Biochemist: The target is a DUF192 domain-containing protein from Pseudomonadota: MTRAGRFGALALAVLWGTASAAASDARLPLRIGPHAFQVELAATPQQRQRGLMGRTHLAADGGMLFVFEQPGRHCFWMHDTPLPLSIAFIDSAGRIASLADMQPRTETPHCPSADVRYALEVRQGEFQRRGITARMQVGGLPQ

The starting nanobody, numbered sequentially along its chain, is: DVQLVESGGGLVQPGGSLRLSCAASESIASIPMLAWYRQGPGEQRELVAVIQSPDNIYYADSVKGRFTISRDNAKNMVYLLMSNLRPEDTAVYYCNRLGGSPWGQGTQVTVSS

The predicted pose of the binder on its target:
Amino acid sequence: MTRAGRFGALALAVLWGTASAAASDARLPLRIGPHAFQVELAATPQQRQRGLMGRTHLAADGGMLFVFEQPGRHCFWMHDTPLPLSIAFIDSAGRIASLADMQPRTETPHCPSADVRYALEVRQGEFQRRGITARMQVGGLPQ
Amino acid sequence: DVQLVESGGGLVQPGGSLRLSCAASESIASIPMLAWYRQGPGEQRELVAVIQSPDNIYYADSVKGRFTISRDNAKNMVYLLMSNLRPEDTAVYYCNRLGGSPWGQGTQVTVSS
Repeated sequence: MTRAGRFGALALAVLWGTASAAASDARLPLRIGPHAFQVELAATPQQRQRGLMGRTHLAADGGMLFVFEQPGRHCFWMHDTPLPLSIAFIDSAGRIASLADMQPRTETPHCPSADVRYALEVRQGEFQRRGITARMQVGGLPQ
Repeated sequence: DVQLVESGGGLVQPGGSLRLSCAASESIASIPMLAWYRQGPGEQRELVAVIQSPDNIYYADSVKGRFTISRDNAKNMVYLLMSNLRPEDTAVYYCNRLGGSPWGQGTQVTVSS
């Protein structure tokens, strides 16, 4: 009397997780109040490091959403970034903690006022033009 | 202002490795971004790597995959582990806060056959 081995290899379909997504050419829709943005995603260390470096054009409703694995005081800079940008620092609950305007090709650190899990970069002035301020909720953020 | 002192440079063969150290006179825990720069003979100082945290690191393209920056806030140290060194890596290496001054003496790295 010997029990037959129960190791049938069930080939589980490998779910392609979003963690392995290629460099994001797809736009992510975000909303802040009545305002819509269509943004690029920087979720991997390589994507975050590159950011918008070298970019000379960005649509008025365009931008880049940086997504971090852990909340923190994630500082930003404008190394090799010729476009004038504004940044919104967004906490884990999706609320804007602070905003800043960043001058092109400067290495001055811009740091959030609180721990954040996201940062949204847009053309400089687009937040002000739309009346977007701290405490506003950002919808459409990836979890 | 925090004083940053570089060490660990030397003469090394191509393909070799070196670990540079940067000792701070005060706590670096409150310094958001720390950097290594280098300056070759007759060249302008260039940015090599920047670190805030393990999740927020920048490398210049010329060193990506070969150099590793790290920081130890408890020891007030910044490190640059350089591997697979090439003759074009020959330079004086400097540590500083990003965008900061003054500059230290640096540490010479020479890669020669």

Structural biologist: All structures and binding outcomes here are computed, not measured.

Biochemist: What do Gln52→Met and Asp55→Glu do in the binder's CDR2?

Structural biologist: Predicted affinity increases greatly, making this variant the parent. Met52 gives up glutamine's hydrogen bonds to the target backbone but packs against the target's Cys75 and Trp77. The longer Glu55 keeps a backbone hydrogen bond to target Arg48 and adds a salt bridge with it. It also lies against Phe68, Glu69 and His74 and hydrogen-bonds to the backbone of Glu69 and Gln70. Either change could contribute.

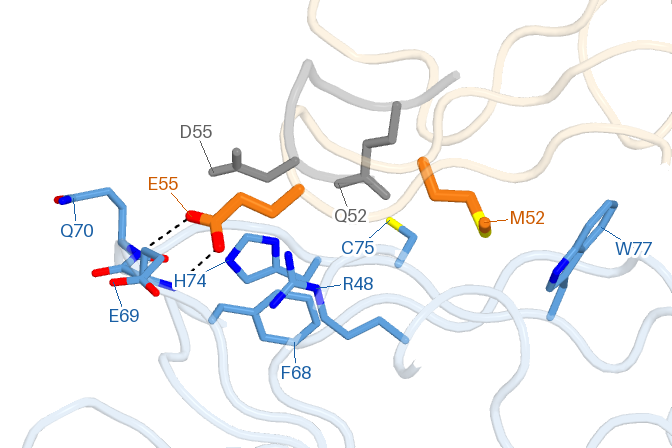
Asp55→Glu and Gln52→Met, with old side chains gray, new ones orange and target residues, including Arg48, Glu69 and Trp77, blue. These views use one predicted model apiece and draw its polar contacts as dashes; the text goes by what most predictions agree on, which may be fewer bonds.

Biochemist: What about Val50→Ile with Ser53→His, also in CDR2?

Structural biologist: Predicted affinity decreases sharply, and no reliable pose emerges. In the parent, Val50 rests on target Trp77 and Ser53 hydrogen-bonds to target His74. Both replacements are larger, so crowding is possible.

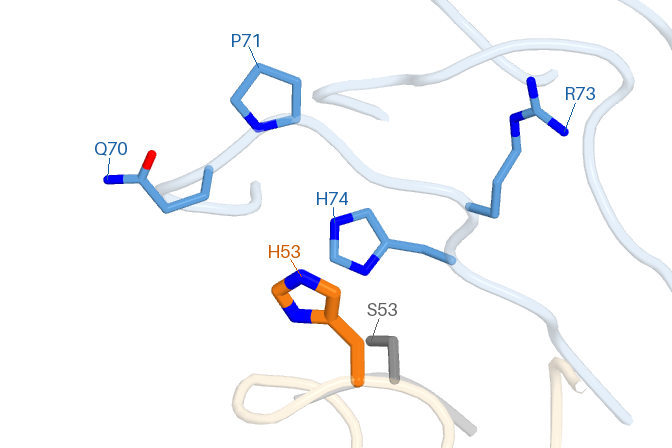
Ser53→His near target Arg73 and His74.

Biochemist: And Asn56→Tyr in the same loop?

Structural biologist: There is a large decrease in predicted affinity, with no trustworthy placement of the binder. Asn56 touches target Phe68 and hydrogen-bonds to the backbone of Cys75. A bulky ring probably cannot reproduce that fit.

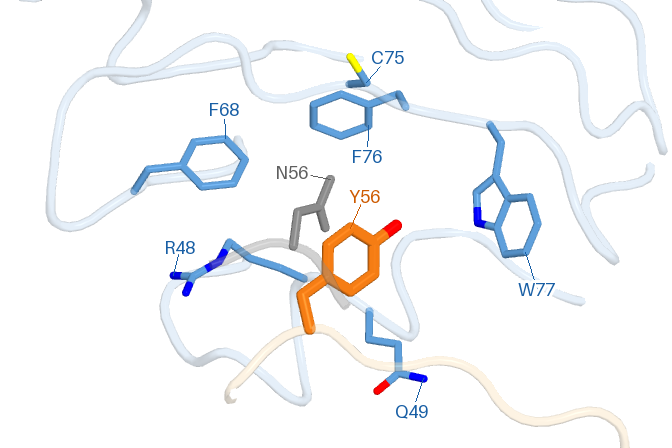
Asn56→Tyr among target Phe68, Cys75 and Trp77.

Biochemist: How does the neighboring Ile57→Leu fare?

Structural biologist: Predicted affinity increases, and Leu57 is carried forward. Either side chain only grazes target Gln49, so the contacts do not explain the gain.

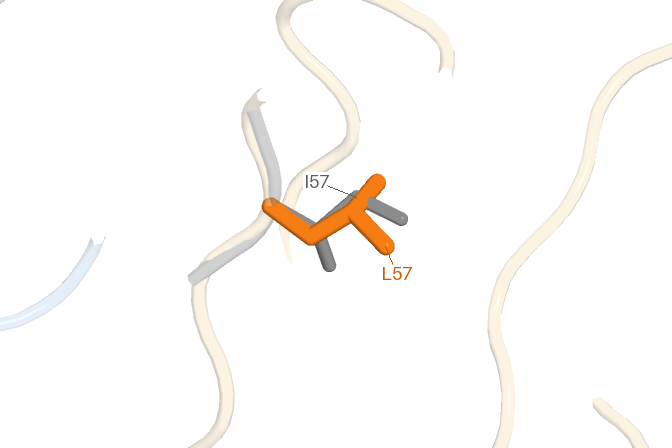
Ile57→Leu, with no target residue close enough to be drawn.

Biochemist: Suppose CDR2 takes Leu57→Ser and Tyr59→Arg.

Structural biologist: Then predicted affinity decreases steeply. Position 57 still brushes target Gln49, and position 59 keeps its backbone hydrogen bond to it. However, binder Met52 loses its packing on Cys75 and Trp77, and Ser53 on His74, which suggests an indirect effect on the loop.

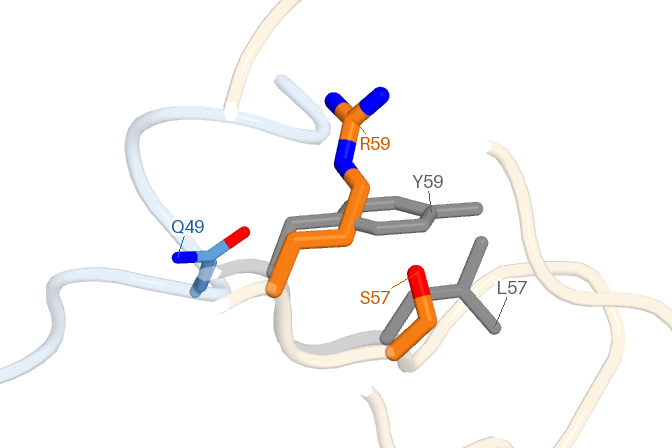
Tyr59→Arg and Leu57→Ser beside target Gln49.

Biochemist: What comes of Tyr59→Phe together with Leu98→Val in CDR3?

Structural biologist: This pair increases predicted affinity and becomes the parent. Phe59 retains the bond to target Gln49, which uses the binder's backbone and needs no hydroxyl. Val98 only skims target Trp77 and Glu107, where leucine packed against them. Neither observation accounts for the improvement.

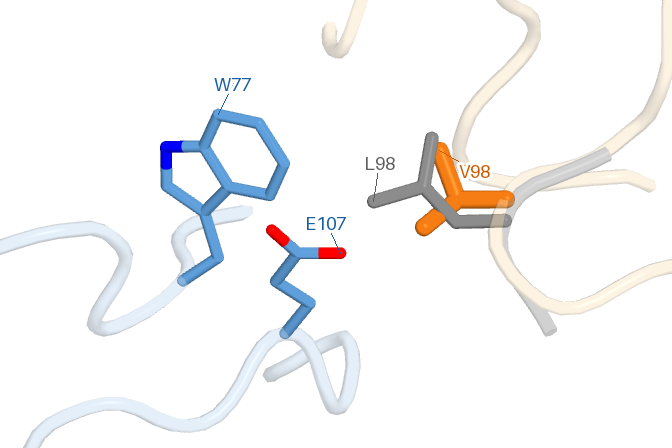
Leu98→Val near target Trp77 and Glu107.

Biochemist: What does Leu57→Val do?

Structural biologist: Predicted affinity decreases considerably. The marginal contact with target Gln49 persists, but binder Glu55 no longer packs on His74. Valine, like the original isoleucine, branches near the backbone and may suit this loop less than leucine.

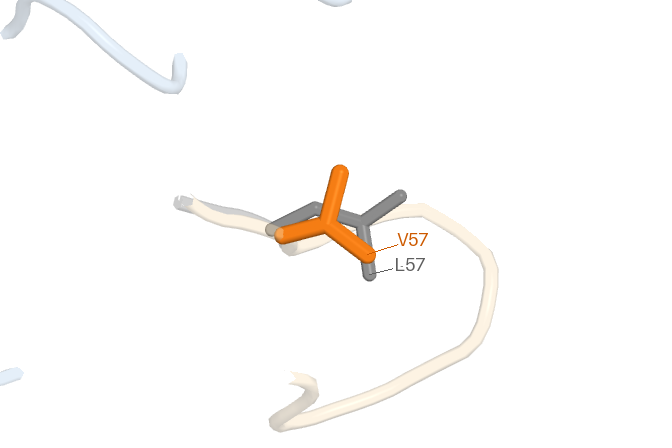
Leu57→Val, with no target residue within drawing range.

Biochemist: And restoring two starting residues, with Glu55→Asp and Phe59→Tyr?

Structural biologist: The result is a large decrease in predicted affinity. Asp55 keeps the hydrogen bonds involving backbone atoms but loses the salt bridge to target Arg48 and the packing on Phe68, Glu69 and His74. Binder Met52 also leaves Cys75. Tyr59 bonds as before, so I suspect the shorter acid, though this pair cannot establish that.

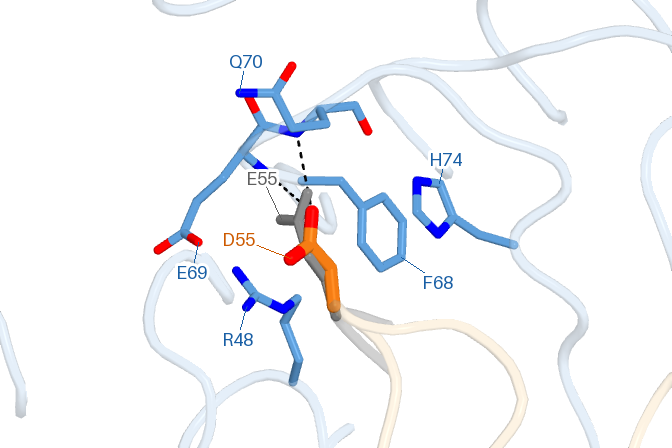
Glu55→Asp amid target Arg48, Phe68, Glu69 and His74.

Biochemist: How about Ser53→Asn alone?

Structural biologist: Predicted affinity decreases markedly. Asn53 still hydrogen-bonds to target His74 but stops packing against it, and new contact between binder Val98 and Trp77 does not compensate. Serine's small size may allow a closer fit.

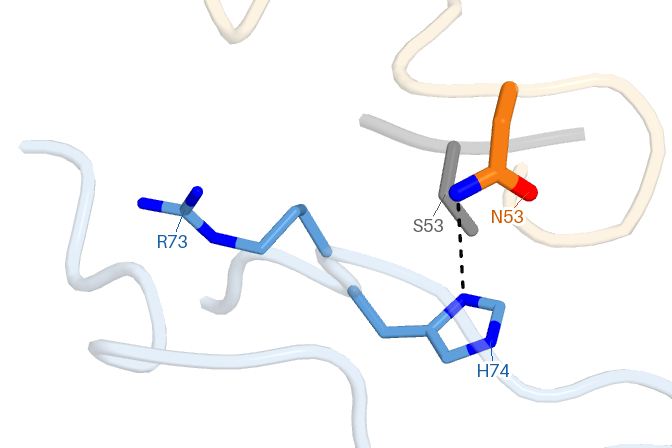
Ser53→Asn beside target Arg73 and His74.

Biochemist: What happens with Pro32→Asn in CDR1 and Tyr58→Met in CDR2?

Structural biologist: Predicted affinity decreases greatly, and the pose becomes uncertain. The parent's Pro32 sits against target Cys75, Pro109 and Cys111. Its Tyr58 contacts target Gln49, Met53, Trp77 and His79, and hydrogen-bonds to His79. Losing either the rigid proline or the broad aromatic ring could be responsible.

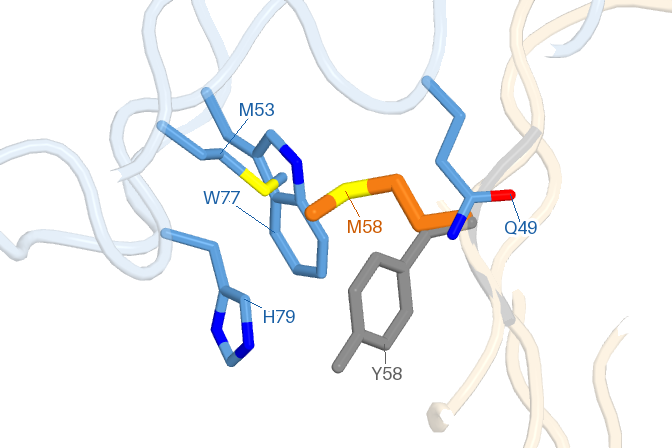
Tyr58→Met laid onto the parent's pose, near target Met53, Trp77 and His79.

Biochemist: What does Asn56→Ser give?

Structural biologist: A steep decrease in predicted affinity. Ser56 hardly reaches target Phe68 and His74, and the hydrogen bond to the Cys75 backbone disappears. Binder Pro32, Ser53 and Tyr58 also lose some packing. With tyrosine apparently too large and serine too short, asparagine seems well matched here.

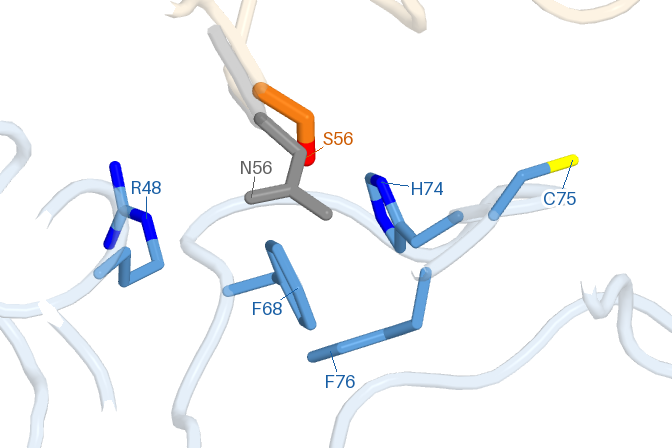
Asn56→Ser near target Phe68, His74 and Cys75.

Biochemist: And Met33→Leu in CDR1, combined with Ser53→Arg?

Structural biologist: Predicted affinity decreases heavily, leaving no dependable pose. Flexible Met33 lies against target Trp77 and Pro109, where branched leucine may fit differently. Arginine could also crowd His74, in keeping with the other enlargements of Ser53, but the effects cannot be separated.

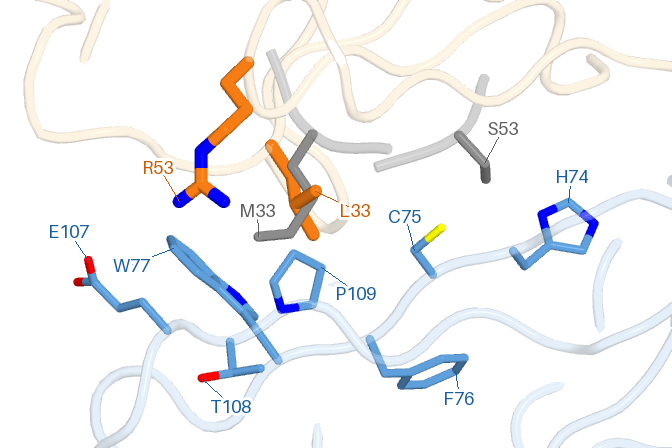
Met33→Leu and Ser53→Arg, with target His74, Trp77 and Pro109.

Biochemist: What about Pro32→Phe with Tyr58→His?

Structural biologist: They decrease predicted affinity sharply, and the binder cannot be placed with confidence. Phenylalanine may be too large for proline's spot by target Cys75 and Cys111, while histidine may not reach from Gln49 to His79 as tyrosine does.

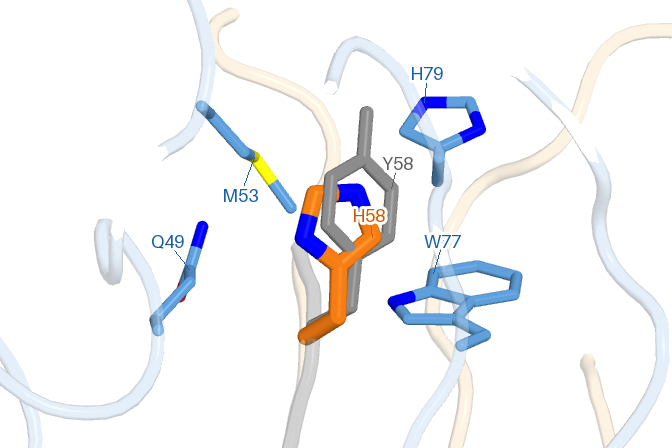
Tyr58→His superimposed on the parent's pose, by target Gln49, Trp77 and His79.

Biochemist: And Pro32→Asn with Tyr58→Gly?

Structural biologist: Predicted affinity shows a large decrease, again without a credible pose. Glycine removes the whole side chain that lay against target Met53 and Trp77, and asparagine puts a polar group in proline's largely nonpolar spot. Both are plausible costs.

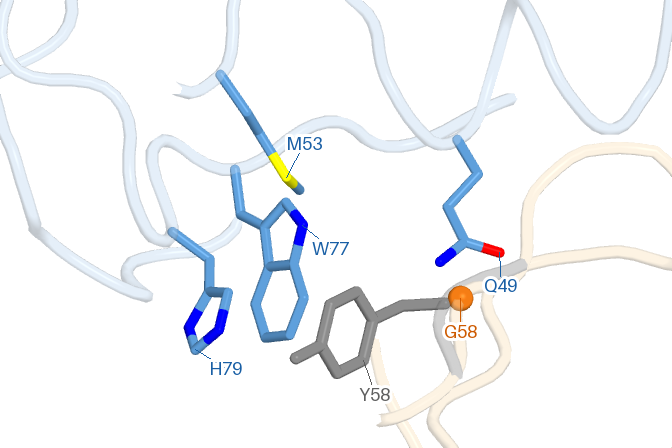
Tyr58→Gly overlaid on the parent's pose, near target Met53, Trp77 and His79.

Biochemist: How do Pro32→Val and Glu55→Ile fare?

Structural biologist: Together they decrease predicted affinity substantially. Val32 keeps target Cys75 and Cys111 but loses Pro109. Ile55 packs only on His74, and this position's salt bridge and hydrogen bonds are gone. Binder Met52 also parts from Trp77. Removing the negative charge near target Glu69 apparently does not offset these losses.

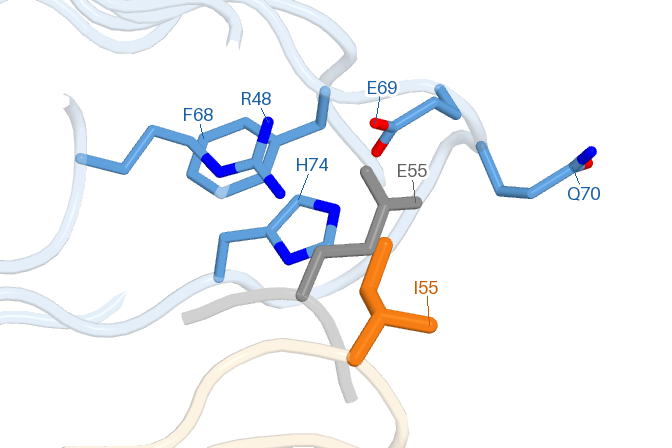
Glu55→Ile among target Arg48, Glu69 and His74.

Biochemist: What follows from Glu55→Asp with Tyr58→Phe?

Structural biologist: Predicted affinity decreases by a wide margin. Phe58 preserves tyrosine's packing but has no hydroxyl to bond with target His79. Asp55 loses its packing, the Arg48 salt bridge and the bond to the Gln70 backbone, so the hydroxyl's own worth remains unclear.

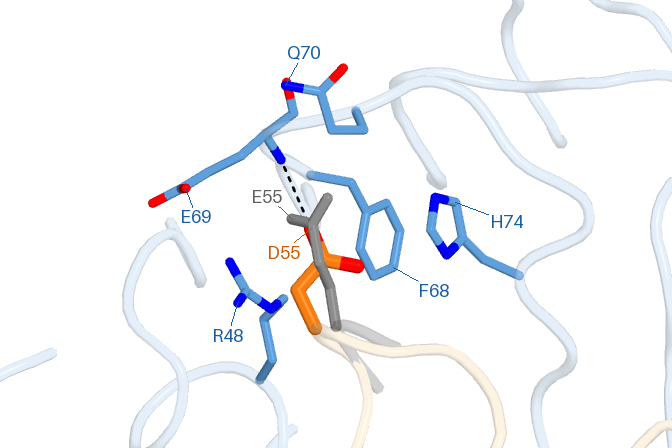
Glu55→Asp near target Arg48, Glu69 and Gln70.

Biochemist: What about Leu57→Asn?

Structural biologist: Here predicted affinity decreases strongly. Asn57 makes the same faint contact with target Gln49, yet binder Ser53 and Glu55 both stop packing on His74. As with the other residues tried here, I infer an effect through the shape of CDR2.

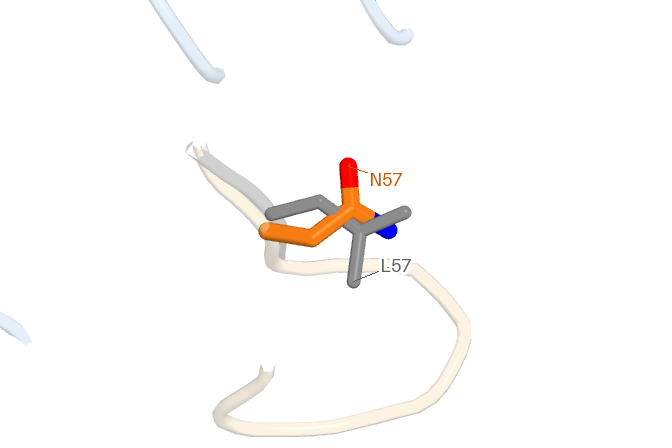
Leu57→Asn, with no target residue near enough to show.

Biochemist: And Glu55→Asp by itself?

Structural biologist: That alone causes a large decrease in predicted affinity. Asp55 keeps its hydrogen bonds and stays near the like charge of target Glu69, but loses the Arg48 salt bridge and the packing on Phe68, Glu69 and His74. Glutamate's extra methylene seems to supply the necessary reach, and its loss could suffice to explain both paired variants containing this change.

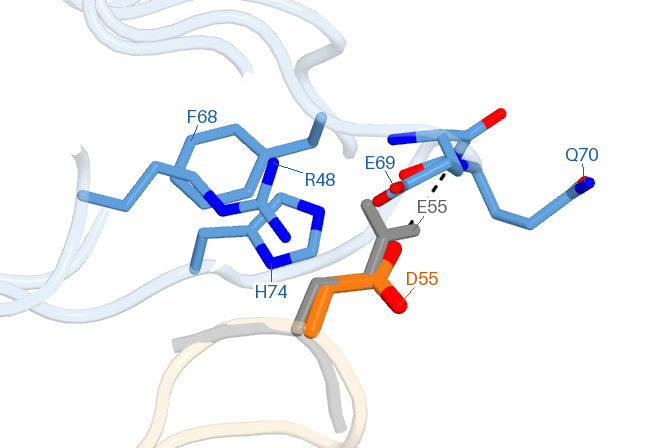
Glu55→Asp with target Arg48, Phe68, Glu69, Gln70 and His74.

Biochemist: Which design comes out best overall?

Structural biologist: The one carrying Gln52→Met, Asp55→Glu, Ile57→Leu, Tyr59→Phe and Leu98→Val. Its modelled interface is confident, and its predicted affinity is far above the start's. Its sequence is: DVQLVESGGGLVQPGGSLRLSCAASESIASIPMLAWYRQGPGEQRELVAVIMSPENLYFADSVKGRFTISRDNAKNMVYLLMSNLRPEDTAVYYCNRVGGSPWGQGTQVTVSS

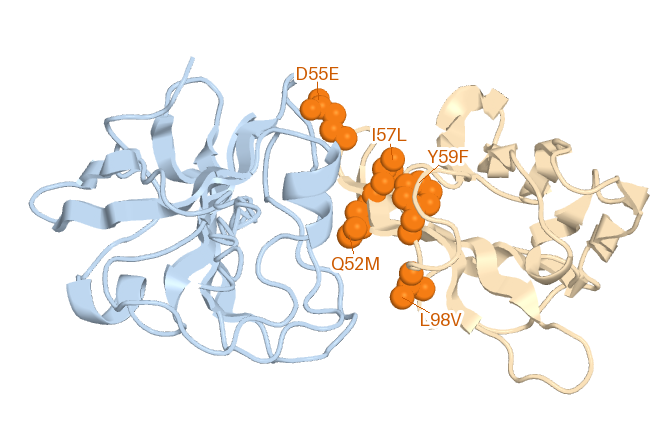
The whole final complex, with the target pale blue, the binder pale orange and side chains that differ from the start as orange spheres.

Biochemist: So what does this target want from a binder?

Structural biologist: The predictions favor an interface carried mainly by CDR2. The clearest preferences come from single changes: Glu55, long enough to pair with target Arg48; Asn56, bonding to the Cys75 backbone; a small Ser53 against His74; and Leu57, which probably supports the loop.

They also favor nonpolar cover for target Trp77, supplied by binder Met33, framework Leu47, Val50, Met52 and Tyr58. Tyr58 also bonds to His79, and Pro32 covers Cys75, Pro109 and Cys111. The evidence for these is less direct, since Leu47 is never varied and the rest change only in pairs, as do Phe59 and Val98.

The predictions argue against shortening Glu55, enlarging Ser53, making Asn56 bulkier or smaller, putting a polar or smaller residue at 57, and replacing Pro32 and Tyr58 together. Even keeping the charge or a hydrogen bond appears insufficient when the close fit is lost.